Side-chain replacements in an antibody Fv modelled against a YCII-related domain protein

The target was a YCII-related domain protein from Bacillota.

Target sequence: MPVQKAPKKHYLLKSQGPRRRDITKEERSIMDAHVAYWTEKMDAGIVLAFGPVHDPSGAYGVAIVEVDDENQVQALIADDPAVKVSLLRTESYPMLAVLPKK

Starting Fv, numbered sequentially along each chain: VH: EVQLEQSGAELMKPGASVKISCKATGYTSTIYHIEWIKQRPGHSLEWIGEIRVQIGFAYYNEKVKGKVTFTADASSNTAYMQLSSLTSEDSAVYYCAREHNEIWYWGQGTTLTVSS VL: DIELTQSPATLSVTPGDSVSLSCRASQSVKNYLHWYQQKSHESPRLLIKYANQLVSGIPSRFSGSGSGTDFTLSINSVETEDFGVYFCQQDYKLPMTFGGGTKLDIK

Binding was never measured; all structures and outcomes came from computational prediction.

The first trial changed light K to S at position 30 and K to R at position 93. These lysines had formed salt bridges with target E26 and D22, respectively. Weaker binding was computed, and the starting design remained the incumbent. The variant could not be placed reliably on the target. Arginine preserves a positive charge, so the missing E26 bridge was the likelier cause.

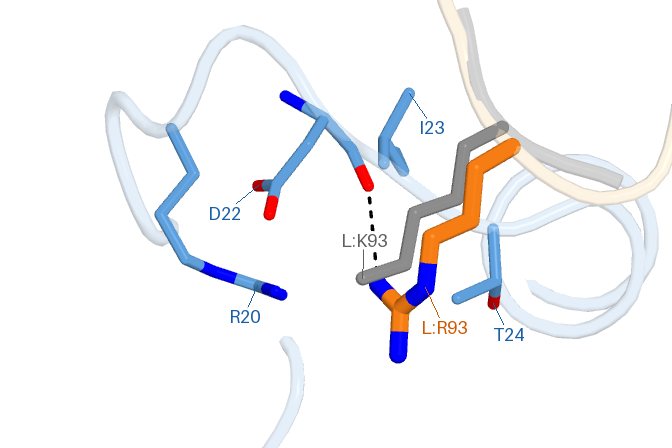
Light K to R at position 93 near target R20, D22, I23 and T24, with the old side chain gray, the new one orange and target residues blue. Only one of the repeated predictions is pictured each time, with dashes for its possible hydrogen bonds; some don't hold up in repeat predictions, and the text doesn't count them.

Trial 2 changed heavy H to Y at position 33 and Y to N at 59, with light Y to H at 32 and K to Y at 93. Heavy H33 had hydrogen-bonded to target R28 and D32, while heavy Y59 had no stable contact. Light Y32 had lain against target K25 and E26, and light K93 had paired with D22. The model estimated greatly diminished binding, and the variant was discarded. No dependable arrangement emerged, possibly because several polar contacts were disturbed together.

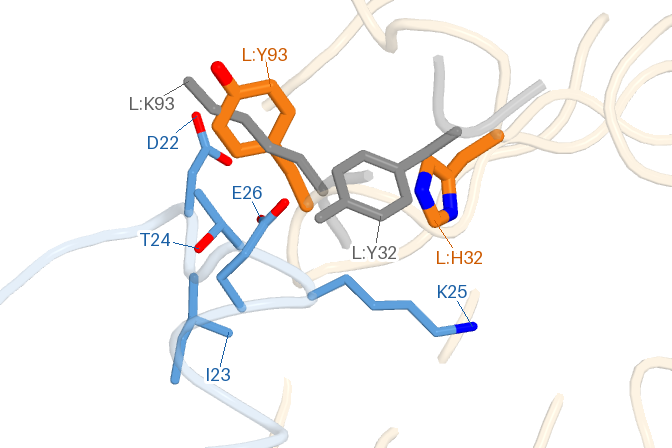
Light K to Y at position 93 and Y to H at 32, with target D22 through E26.

Trial 3 changed heavy E to D at position 50, light Y to G at 32 and light D to V at 91. The two acids had bridged to target R28 and K25, respectively, and the tyrosine had hydrogen-bonded to E26. The set was expected to weaken the complex severely and was dropped. Its geometry was uncertain, but aspartate may have been too short to reach R28, and neither glycine nor valine could supply the former polar interactions.

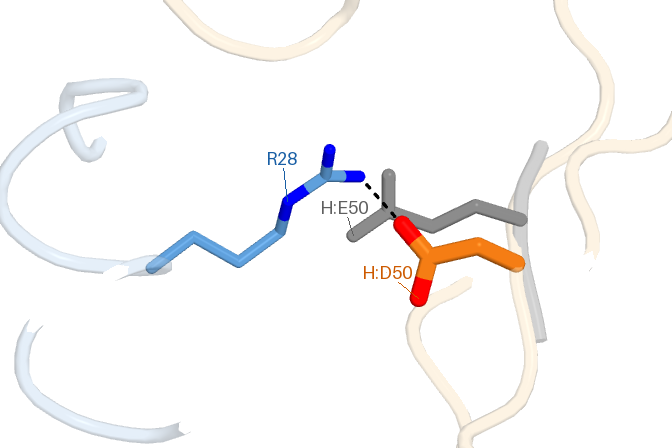
Heavy E to D at position 50, with target R28.

Trial 4 changed heavy N to S at position 101, which had no lasting target contact, and light M to Y at 96, which had grazed target R28. Predicted affinity decreased relative to the incumbent, which was kept. No reliable complex was obtained. The rigid tyrosine ring may have crowded R28, although this was not tested separately.

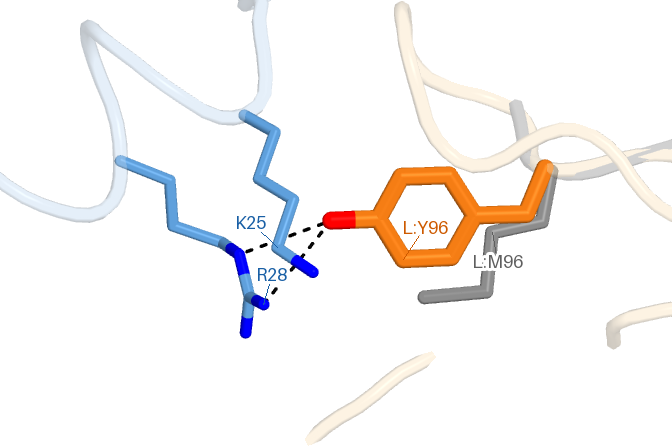
Light M to Y at position 96, with target K25 and R28.

Trial 5 changed heavy I to L at position 55, with light Y to L at 50, K to R at 93 and L to I at 94. In that order, the old residues had packed against target V35, brushed K25, bridged to D22, and contacted R28 and the I23 backbone. The predicted verdict was roughly neutral, so the incumbent stood. Heavy L55 still met V35, while light L50 lost K25. Light R93 kept the D22 bridge and added a bond to its backbone, but approached the positive target R20. Light I94 retained only R28. Small gains and losses may have cancelled.

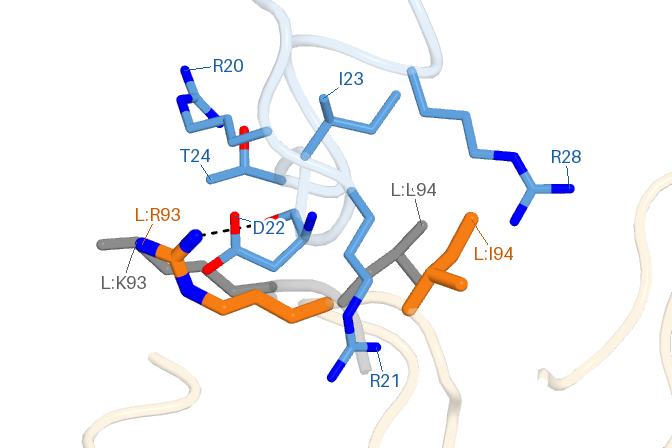
Light K to R at position 93 and L to I at 94, with target R20 through T24 and R28.

Trial 6 changed heavy I to S at position 55 and E to Y at 99, with light D to F at 91 and L to F at 94. Both acids had paired with target K25, the isoleucine had covered V35, and the leucine had met I23 and R28. Much weaker binding was computed, and nothing was retained. The binding mode was unresolved. Removing both acidic partners of K25 while adding three aromatic rings probably suited this charged surface poorly.

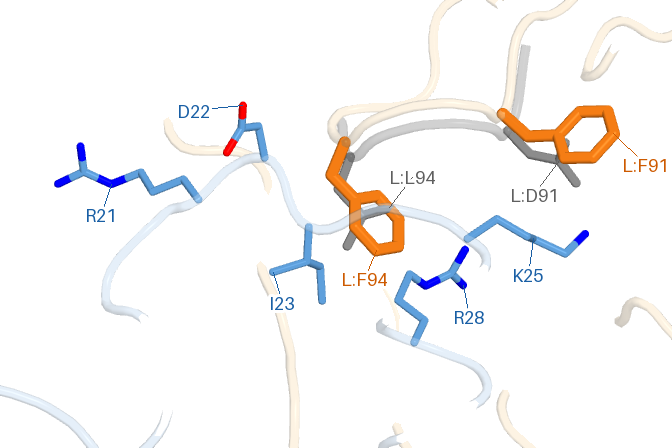
Light L to F at position 94 and D to F at 91, overlaid on the earlier pose, with target R21, D22, I23, K25 and R28.

Trial 7 changed light Y to H at position 32 and K to G at 93. The tyrosine had rested on target K25 and E26, and the lysine on D22 and T24. The model estimated a large drop in binding, and the pair was rejected. No position on the target was well supported. Histidine's shorter reach and glycine's lack of a side chain plausibly cost the bonds to E26 and D22.

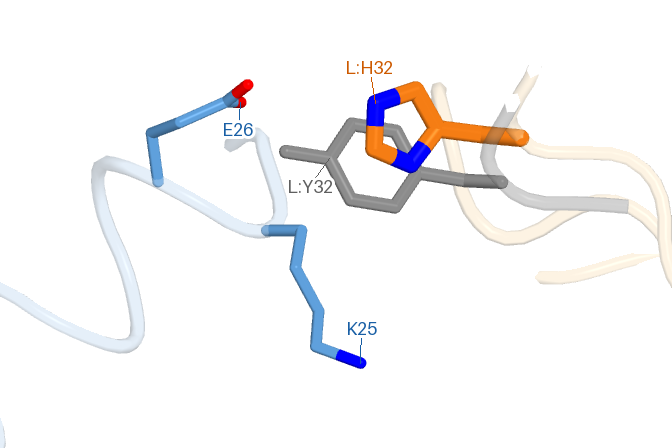
Light Y to H at position 32, overlaid on the earlier pose, with target K25 and E26.

Trial 8 changed heavy E to D at position 50, R to K at 52 and I to P at 55, with light K to T at 93. The old residues had engaged target R28, D32, V35 and D22, respectively, all but the isoleucine through salt bridges. The complex was expected to be far weaker, and the incumbent was unchanged. The fit could not be determined. The shortened acid, a proline constraining CDR-H2 and the lost charge opposite D22 were all possible causes.

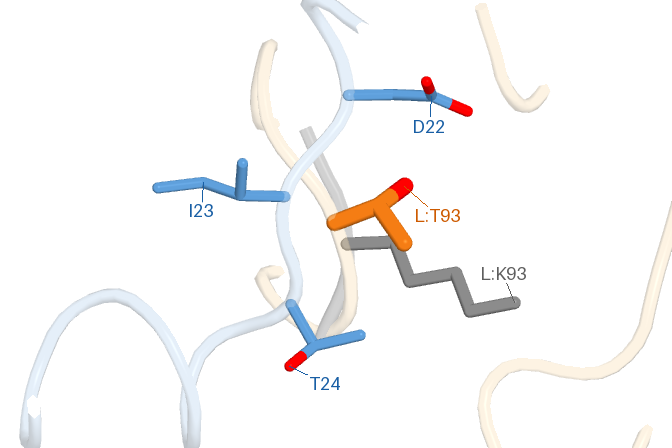
Light K to T at position 93, with target D22, I23 and T24.

Trial 9 changed heavy I to K at position 31, with light Y to D at 92 and K to R at 93. The isoleucine had touched target D32 and V35, the tyrosine T24 and the K25 backbone, and the lysine D22 and T24. Predicted affinity increased, and this variant became the incumbent. Heavy K31 made no stable contact, light D92 kept the backbone hydrogen bond, and light R93 preserved the lysine's contacts. Heavy Q54 gained a hydrogen bond to target T39 and heavy Y59 settled against R28, while heavy E35 and E99 lost their bridges to R28 and K25. This suggested a shift across the interface, but did not clearly explain the gain.

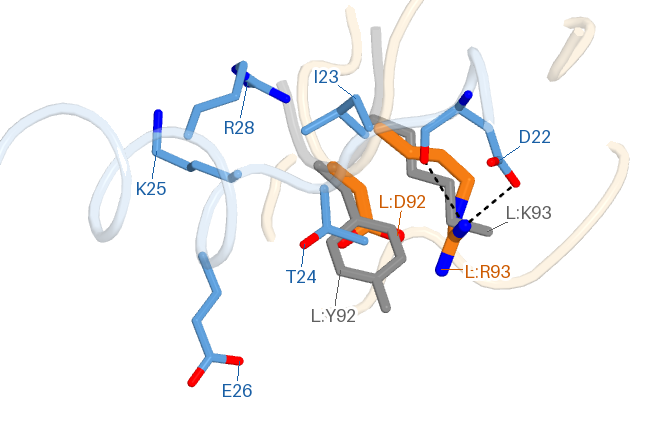
Light K to R at position 93 and Y to D at 92, with target D22 through E26 and R28.

Trial 10 changed heavy F to L at position 57 and Y to S at 59, with light D to G at 91 and R to G at 93. The rings had lain against target P52 and R28, and the charged residues had paired with K25 and D22. The predicted verdict was a large loss, and the set was discarded. The variant found no convincing placement, probably because two salt bridges and two aromatic surfaces disappeared at once.

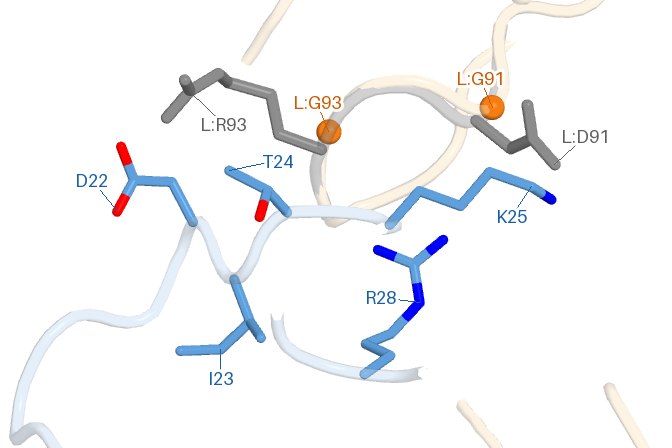
Light R to G at position 93 and D to G at 91, overlaid on the earlier pose, with target D22 through K25 and R28.

Trial 11 changed heavy Q to F at position 54, which had hydrogen-bonded to target T39, and light M to L at 96, which had skimmed R28. Tighter binding was computed, and both replacements were carried forward. Heavy F54 packed against target V35 and T39, while light L96 remained marginal. Covering this partly nonpolar helix face with a ring was a plausible benefit, although neither replacement was isolated.

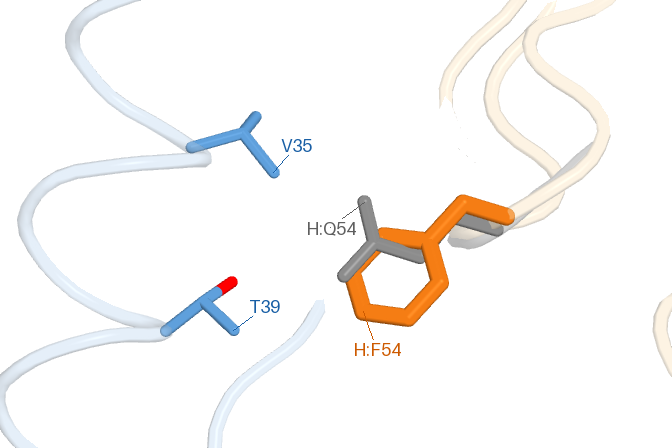
Heavy Q to F at position 54, with target V35 and T39.

Trial 12 changed heavy Y to N at position 32, R to N at 52, G to L at 56 and N to S at 101. Only the arginine had engaged the target, bridging to D32 while lying near the positive R28. The model estimated improved binding, and all four entered the incumbent. Heavy N52 only grazed D32, and the other three made no stable contact. Heavy H33 gained a hydrogen bond to D32 and heavy F57 reached target A59, though heavy K65 approached the like-charged R21. Relief of repulsion near R28 may have helped outweigh the lost bridge. The return of heavy S101 also made light Y96 the likelier problem in trial 4.

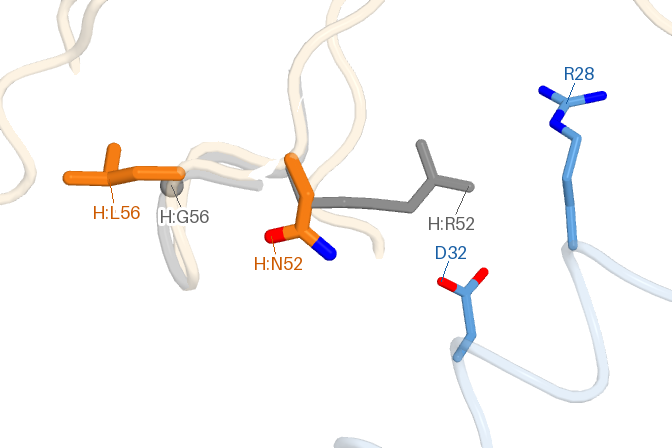
Heavy R to N at position 52 and G to L at 56, with target R28 and D32.

Trial 13 changed heavy F to G at position 54 and I to L at 55, with light Y to N at 50. Both heavy residues had covered target V35, the isoleucine also meeting P52, and the tyrosine had by then formed a hydrogen bond to K25. The set was expected to weaken the complex greatly and was dropped. Heavy G54 and light N50 lost contact, heavy L55 only brushed target G51 and P52, and heavy F57 moved from A59 to M31. Because leucine had been tolerated in trial 5, losing the rings probably mattered more.

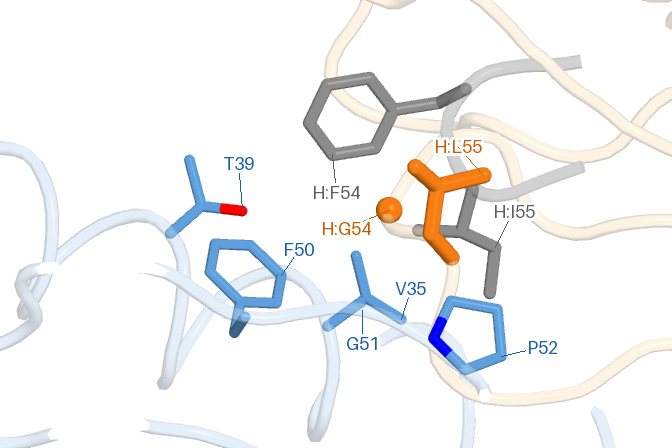
Heavy I to L at position 55 and F to G at 54, with target V35, T39, F50, G51 and P52.

Trial 14 changed light K to V at position 30, Y to H at 32 and D to H at 92. The lysine and tyrosine had both bonded to target E26, while the aspartate had bound the K25 backbone and sat near E26's like charge. Predicted affinity fell sharply, and the incumbent was kept. Light V30 lost contact, light H32 only grazed K25, and light H92 retained the backbone bond. Light R93 bonded to the D22 backbone but neared target R20. Depriving E26 of both partners apparently outweighed any relief of repulsion.

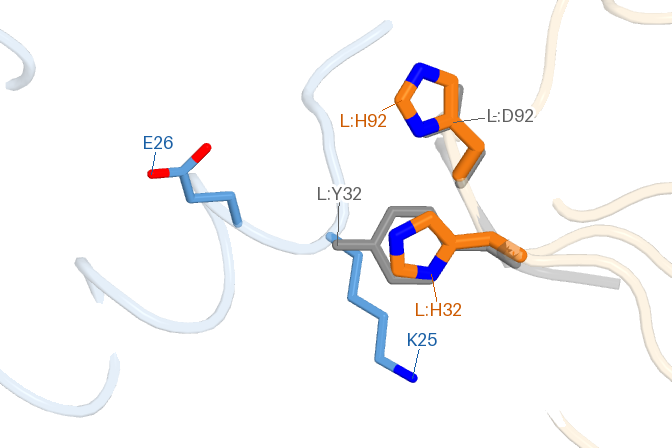
Light D to H at position 92 and Y to H at 32, with target K25 and E26.

Trial 15 changed heavy H to D at position 100, E to D at 102 and W to Y at 104, none of which had a stable target contact. The predicted verdict was approximately neutral, and the incumbent stayed. The new residues also made no stable contact, which probably explained the indifference.

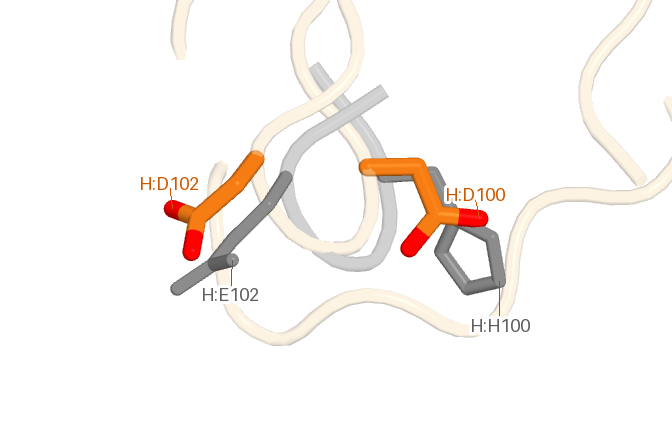
Heavy H to D at position 100 and E to D at 102, with no target residue close enough to draw.

The best design came from trial 12 and included the replacements from trials 9 and 11. It was predicted to bind far better than the start, with moderate confidence in its interface.

Final Fv: VH: EVQLEQSGAELMKPGASVKISCKATGYTSTKNHIEWIKQRPGHSLEWIGEINVFILFAYYNEKVKGKVTFTADASSNTAYMQLSSLTSEDSAVYYCAREHSEIWYWGQGTTLTVSS VL: DIELTQSPATLSVTPGDSVSLSCRASQSVKNYLHWYQQKSHESPRLLIKYANQLVSGIPSRFSGSGSGTDFTLSINSVETEDFGVYFCQQDDRLPLTFGGGTKLDIK

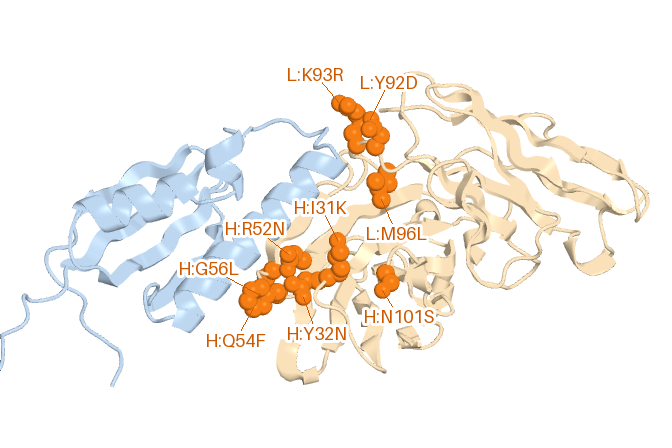
The final complex, with the target pale blue, the binder pale orange and side chains differing from the start as orange spheres.

Although no replacement was tested alone, the predictions favored complementary partners along the target's charged stretch from R21 to D32. On the light chain, these were a lysine at 30 and tyrosine at 32 for E26, an aspartate at 91 and tyrosine at 50 for K25, and a long positive side chain at 93 for D22. Light 92 and 94 bound through their backbones, and a medium aliphatic residue suited 96. On the heavy chain, glutamates at 50 and 62 met R28 and R21, and histidine at 33 met D32. The nonpolar patch at target V35, P52 and A59 favored hydrophobic cover from heavy F54, I55 and F57.

The predictions disfavored sets that shortened or neutralized the partners of D22, K25, E26 and R28, added rings at light 91, 94 or 96, or stripped bulk from heavy 54, 55 or 57. Not every salt bridge was needed: the best-predicted design lacked those from heavy 35, 52 and 99, and had a neutral residue at heavy 52, near target R28.